Side-chain replacements in a minibinder against ribosomal protein uL11

The target is large ribosomal subunit protein uL11 from Coprothermobacter proteolyticus.

Target sequence: MAKKIAAQFRLLLPAGKATPAPPVGPALGQRGVNIMEFIKRFNAATASMGDVLVPVDVTVFADKSFTFEVRTPPASFLLKKAAKVEKGSGEPNKVTVGKVTRAQVEEIAKQKMKDLNTEDLEAAVRIIEGTARSMGIQVVD

Starting binder, the initial template: DALVEYIYKNQDAYLKMSAGHDKDHDKMMAVYEQLEALGSGKGLLKLHDEFDKAKAKFEKTNKREWKKFLKQFKKAQQ

The two are predicted to dock like this:
């Protein structure tokens, strides 16, 4: 007998730091899902991802069981964090510019290789560099 | 465990508390999805600014209202 899907939804949660506070508690509690079980499993699955918001796709079944899939953050979030992009304060027409190293780009590329459908690190790096350029983030080394 | 049981027993109050959070979270998610869809290109930084605004509003509402709910919970435990 196949399980019947009762609900599907996506949440943005801090990696490794989910709590019963909204949006977790309301989304799961009104559907009868074990909130603390979700929190423990999500935090364990995302503990290594660092200080970043991650999207998670949650499926709740009619028997109150659930599954979830954690997705990788967009490259632009990872680049913005690595570059520590800040707004300029003394130049009214200045475009916000940040810098990342080639090593930081390679690290982001390794995290994203699964999503880029490639095992070629250089191809992944080129894609990440393209995103950085579109954001005004300079790749230095 | 006691907080989760309290939530189930007081669902009406909990859902009313969360209604503003859900709206702010939905806005934050909508901008996040625009960033995902754009992926690369012109306008990424502007969308990030919009996301930061939406995230800040969600966090402000969540911090205020969640603290009120926890205070009610702690009173109920006395």
């Amino acid at each position: 007998m196949a399980k019947k899907i009762a609900a599907q939804f996506r949440l943005l949660l801090p990696a490794g730091k989910a709590t019963p506070a909204p949006p977790v508690g309301p989304a799961l509690g009104q559907r009868g899902v074990n909130i603390m079980e979700f929190i423990k499993r999500f935090n364990a699955a995302t503990a290594s991802m660092g200080d970043v918001l991650v999207p998670v796709d949650v499926t709740v079944f009619a028997d109150k069981s659930f599954t979830f899939e954690v997705r990788t953050p967009p490259a632009s979030f990872l680049l913005k964090k690595a570059a520590k992009v800040e707004k300029g304060s003394g130049e009214p027409n200045k475009v916000t510019v940040g810098k990342v190293t080639r090593a930081q780009v390679e690290e982001i590329a390794k995290q994203k290789m699964k999503d880029l459908n490639t095992e070629d690190l250089e191809a992944a790096v080129r894609i990440i560099e393209g995103t950085a350029r579109s954001m005004g983030i300079q790749v230095v080394d | 465990d006691a907080l989760v049981e309290y939530i189930y027993k007081n669902q009406d109050a909990y859902l009313k508390m969360s209604a503003g959070h859900d709206k702010d979270h939905d806005k934050m998610m909508a901008v996040y999805e625009q960033l995902e869809a754009l992926g690369s290109g012109k306008g990424l930084l502007k969308l990030h600014d919009e996301f930061d605004k939406a995230k800040a509003k969600f966090e402000k509402t969540n911090k205020r209202e969640w603290k009120k709910f926890l205070k009610q919970f702690k009173k109920a435990q006395q």

Every structure and outcome here is a computed prediction, and no binding has been measured.

The first mutant, with methionine in place of Asp22, leucine in place of Met29 and isoleucine in place of Leu35, yields a binder predicted to be tighter. All lie in the binder's first helix. Asp22 only grazes target Pro26, whereas methionine rests against both Pro23 and Pro26. Leu29 keeps target Arg10 but loses Leu11 and Leu12, and Ile35 stays on target Phe77. A nonpolar chain plausibly suits the proline rings better than a carboxylate, though the credit cannot be divided. This mutant becomes the template.

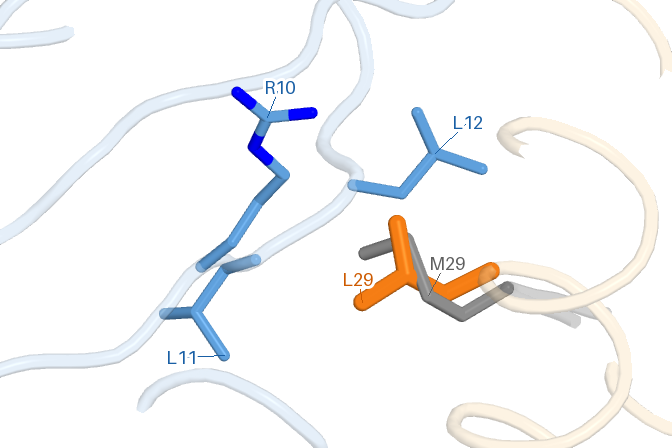
Leucine (new, orange) in place of Met29 (old, gray), with target Arg10, Leu11 and Leu12 in blue. In every panel, a dashed line is a polar contact in that particular model; the description keeps to bonds found in a majority of the models.

The predicted effect of isoleucine in place of Tyr32 and methionine in place of His48 is neutral. Ile32 still meets target Leu12, Pro74 and Phe77, but gives up Pro55 and a hydrogen bond to the Leu53 backbone. In the second helix, Met48 keeps the histidine's packing without its hydrogen bond to target Ser76. Neither bond seems essential, and the template stays.

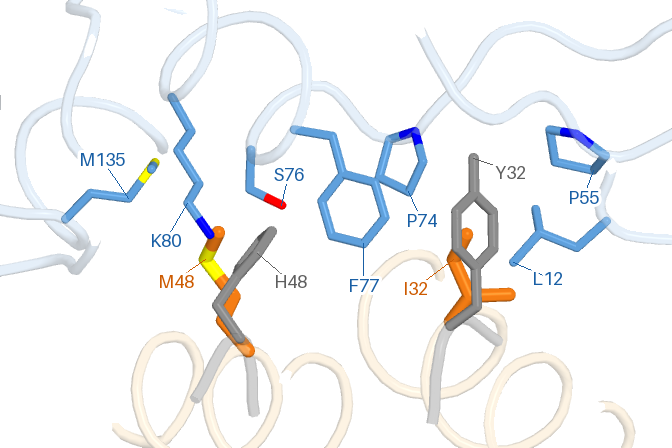
Isoleucine in place of Tyr32 and methionine in place of His48, near target Leu12, Ser76 and Phe77.

Adding serine in place of Leu15, asparagine in place of Leu44 and methionine in place of Asn62 should leave binding about the same. The leucines' packing is lost, on target Pro26 and Gln30 for Leu15 and on target Ser76, Ser134 and Met135 for Leu44. Met62 gains target Pro22, perhaps compensating. None is carried forward.

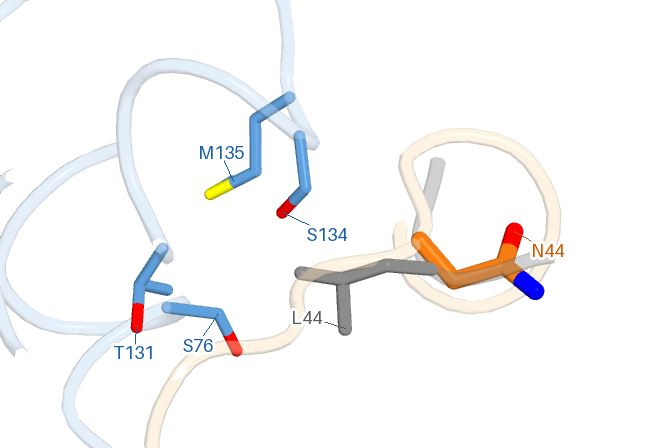
Asparagine in place of Leu44, with target Ser76, Ser134 and Met135.

Arginine in place of Tyr8, leucine in place of Met28 and asparagine in place of Gly39 are a predicted wash. Arg8 loses the tyrosine's hold on target Val33 and Ile35, while Asn39 gains a backbone hydrogen bond to target Thr131. Leu28 preserves the nonpolar contact with target Leu12. The template is unchanged.

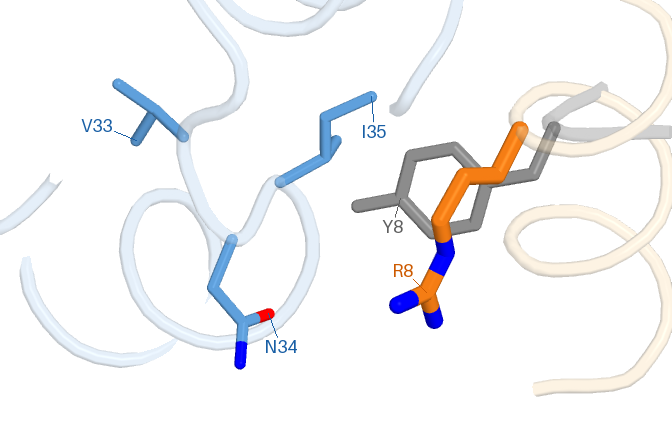
Arginine in place of Tyr8, beside target Val33, Asn34 and Ile35.

In the mutant with threonine in place of Gly39, modelled recognition of the target roughly equals the template's. This residue, in the loop between the binder's helices, goes from brushing target Thr131 to making a backbone hydrogen bond with it. An added bond need not help, possibly because it displaces bonds to water. Glycine stays.

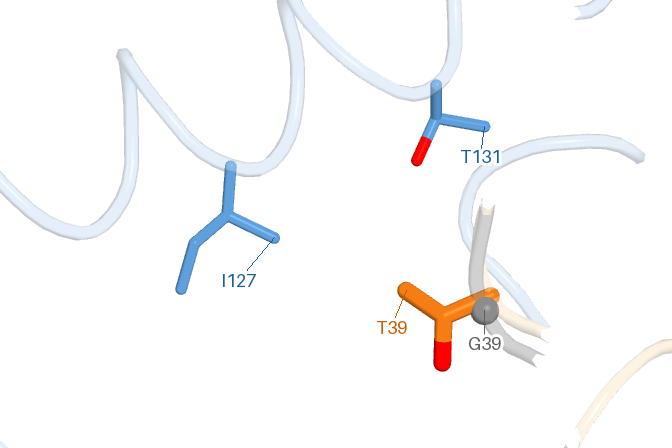
Threonine in place of Gly39, with target Ile127 and Thr131.

Phenylalanine in place of Trp66 yields a binder predicted to match the template. The smaller ring, on the second helix, loses target Pro20 but still covers Ala21 and Pro22, which appears to be enough. Tryptophan is retained.

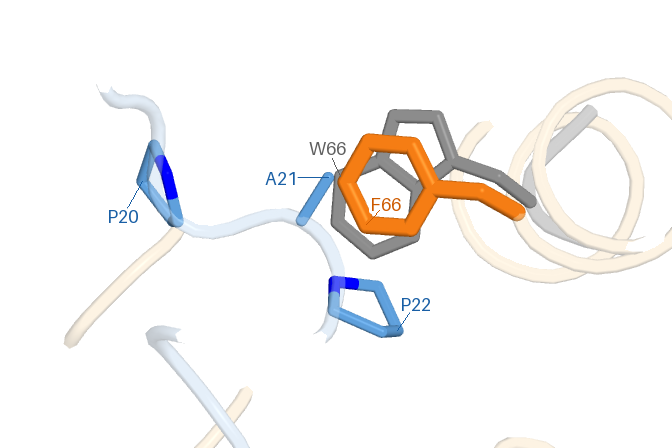
Phenylalanine in place of Trp66, beside target Pro20, Ala21 and Pro22.

The computed effect of glutamine in place of Met22 is neutral. Packing against target Pro23 and Pro26 fades to glancing contact with Pro26 and Gln30. This suggests that methionine's packing alone does not explain the first mutant's gain. The template keeps Met22.

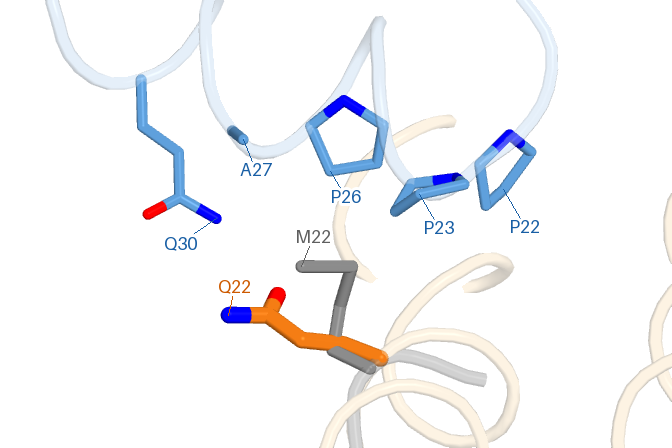
Glutamine in place of Met22, near target Pro23, Pro26 and Gln30.

Adding glutamine in place of Asp1, glycine in place of Ser40 and methionine in place of Leu45 is expected to make little difference. Binder position 1 hardly reaches target Met36 either way, Gly40 loses packing on target Thr131, and Met45 meets target Met135 as leucine does. The template stands.

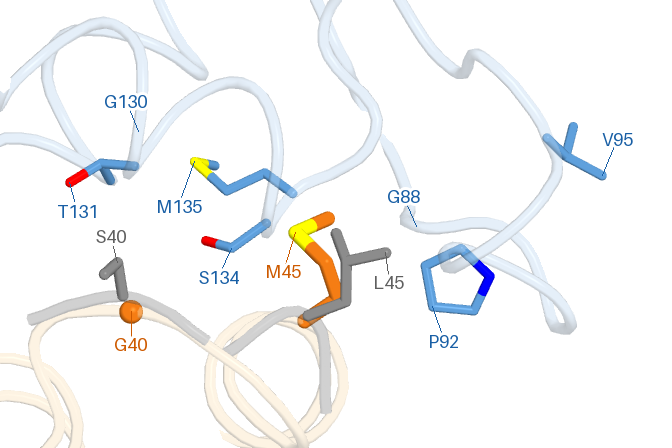
Methionine in place of Leu45 and glycine in place of Ser40, with target Thr131, Ser134 and Met135.

For asparagine in place of Ser40 and aspartate in place of Phe51, the prediction is a probable wash. Asn40 adds hydrogen bonds to target Ser134 and the Gly130 backbone. Asp51 keeps target Phe77 but loses Leu12 and Leu53. Gain and loss may cancel, and neither replacement is kept.

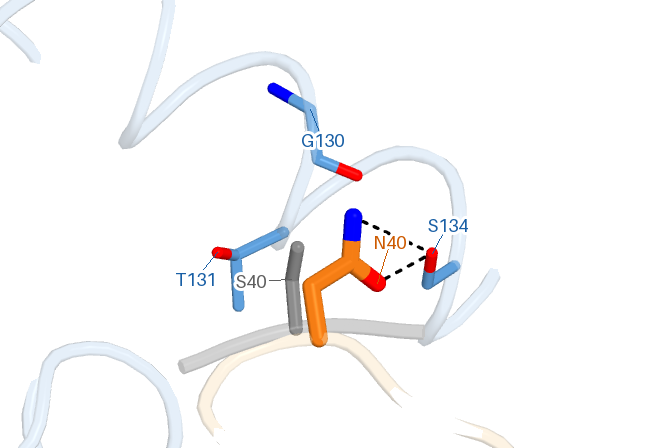
Asparagine in place of Ser40, with target Gly130, Thr131 and Ser134.

With arginine in place of Met28, predicted recognition is far poorer than the template's. Methionine lies against Leu12 on a target strand, but the mutant cannot be placed reliably on the target, so its contacts are unknown. Since leucine is tolerated here in an earlier mutant, the likely problem is a charge forced against a nonpolar surface. Met28 stays.

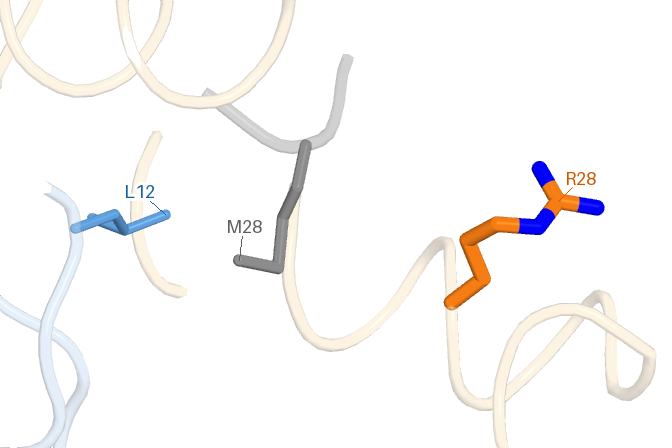
Arginine in place of Met28, laid onto the template's pose beside target Leu12.

Glycine in place of Ser40, applied alone, yields a binder computed to be equivalent to the template. Serine's packing on target Thr131 fades, while binder Gly39 gains a backbone hydrogen bond to that threonine. The loop seems adaptable, and the template is unchanged.

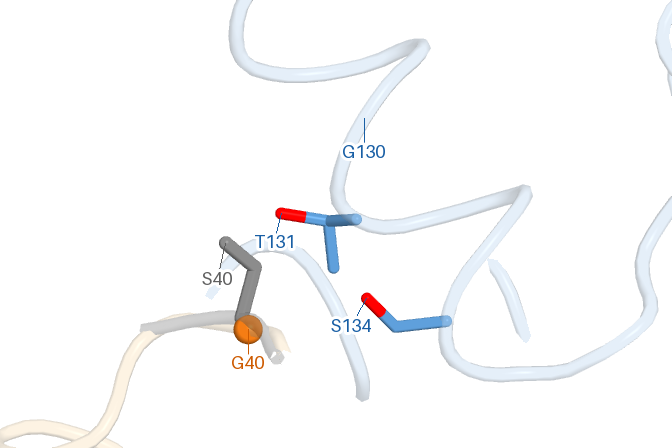
Glycine in place of Ser40, near target Gly130, Thr131 and Ser134.

The predicted effect of methionine in place of Gln11 and alanine in place of Leu45 is favorable. In the first helix, Met11 trades a hydrogen bond to the backbone of target Gly29 for packing against it. In the second, Ala45 largely withdraws from target Met135. Elsewhere, binder Ser40 regains a hydrogen bond to target Ser134, and binder His48 regains target Lys80. The binder may settle differently, but either replacement could be responsible. Both enter the template.

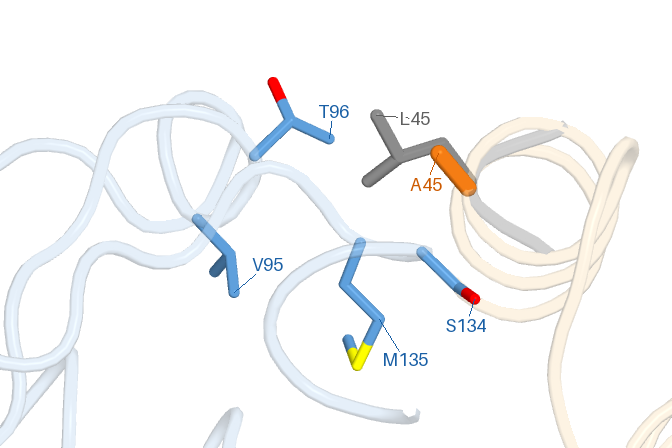
Alanine in place of Leu45, with target Ser134 and Met135.

Adding methionine in place of Ala45 and leucine in place of Phe51 is expected to make binding weaker. Met45 reaches target Lys80, Gly88 and Met135, while Leu51 keeps target Phe77 but loses Leu12 and Leu53. Binder Leu44 and His48 lose target Ser134 and Met135, respectively. Methionine at 45 and loss of the ring at 51 are each tolerated in earlier mutants, so the cause is unclear. The pair is dropped.

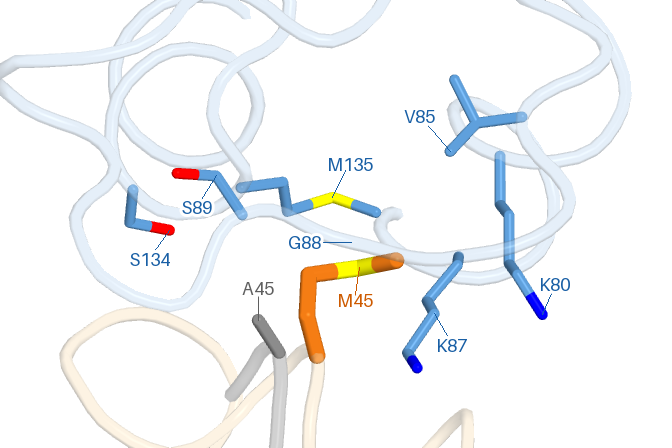
Methionine in place of Ala45, near target Lys80, Gly88 and Met135.

Methionine in place of Ser18, tryptophan in place of Tyr32 and asparagine in place of Leu44 amount to a predicted wash. Met18 adds target Pro22, and Trp32 spreads onto target Leu53 and Pro73. Asn44 hydrogen-bonds to target Ser134, but the binder's loop loses its own bonds to that serine, perhaps offsetting the broader packing. None is adopted.

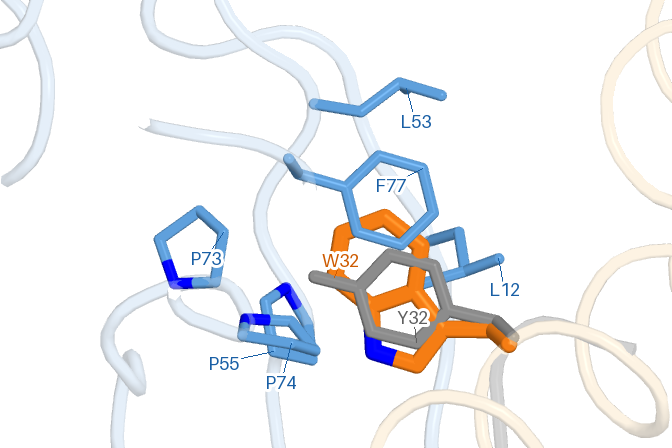
Tryptophan in place of Tyr32, among target Leu12, Leu53, Pro55, Pro73, Pro74 and Phe77.

With valine in place of Lys55, modelled recognition is level with the template's. The long lysine on the second helix leans on target Leu53, which valine scarcely reaches, so that contact appears to matter little. Lysine remains.

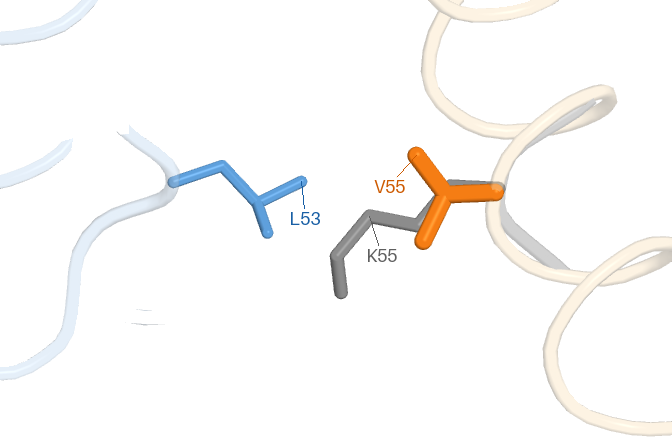
Valine in place of Lys55, beside target Leu53.

Valine in place of His21 yields a binder predicted to be far tighter. Both side chains sit against target Pro22, but with valine in the first helix, Asn62 in the second also packs against that proline and hydrogen-bonds to its backbone. Binder Phe58 loses target Pro23. A compact nonpolar side chain probably fits the proline ring better and leaves room for Asn62. This mutant becomes the template.

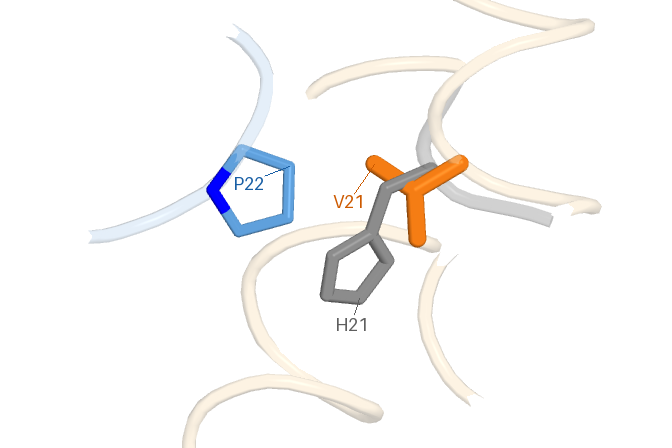
Valine in place of His21, beside target Pro22.

The computed effect of phenylalanine in place of His25, tryptophan in place of Phe51 and tyrosine in place of Asp52 is neutral. Phe25 exchanges a hydrogen bond to the backbone of target Leu12 for packing, while Trp51 loses that leucine. Tyr52 trades a salt bridge with target Lys80 for contacts with target Lys87 and Gly88, and binder Glu33 loses its bridge to target Arg10. The exchanges seem to balance, and the template stays.

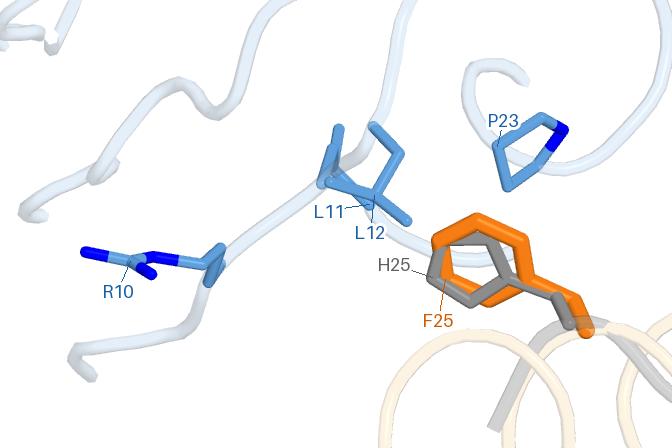
Phenylalanine in place of His25, with target Arg10, Leu11, Leu12 and Pro23.

The best design overall carries Met11, Val21, Met22, Leu29, Ile35 and Ala45. It is predicted to bind far better than the start, and its interface is modelled with confidence.

Final sequence: DALVEYIYKNMDAYLKMSAGVMKDHDKMLAVYEQIEALGSGKGLAKLHDEFDKAKAKFEKTNKREWKKFLKQFKKAQQ

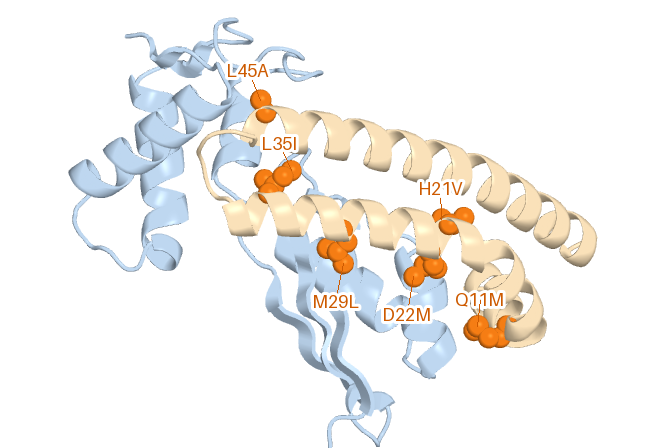
The final complex, with the target pale blue, the binder pale orange and side chains that differ from the start as orange spheres.

The predictions favor nonpolar side chains that fit this target's prolines and leucines. The clearest preferences are a compact valine at binder position 21, against target Pro22, and methionine or leucine at 28, against target Leu12. The sets Met22, Leu29 and Ile35, and Met11 with Ala45, are supported only as groups.

Around these, binder Tyr32, Ile35 and Phe51 cover target Phe77, binder Leu44 and His48 meet target Ser76 and Met135, and an aromatic ring at 66 covers target Ala21 and Pro22. Binder Glu33 and Glu36 pair with target Arg10, and binder Asp52 with target Lys80. Several of these positions tolerate change, as does the binder's loop. The predictions argue against arginine at 28 and against combining methionine at 45 with leucine at 51, and they give no reason to expect gains from larger rings or extra hydrogen bonds alone.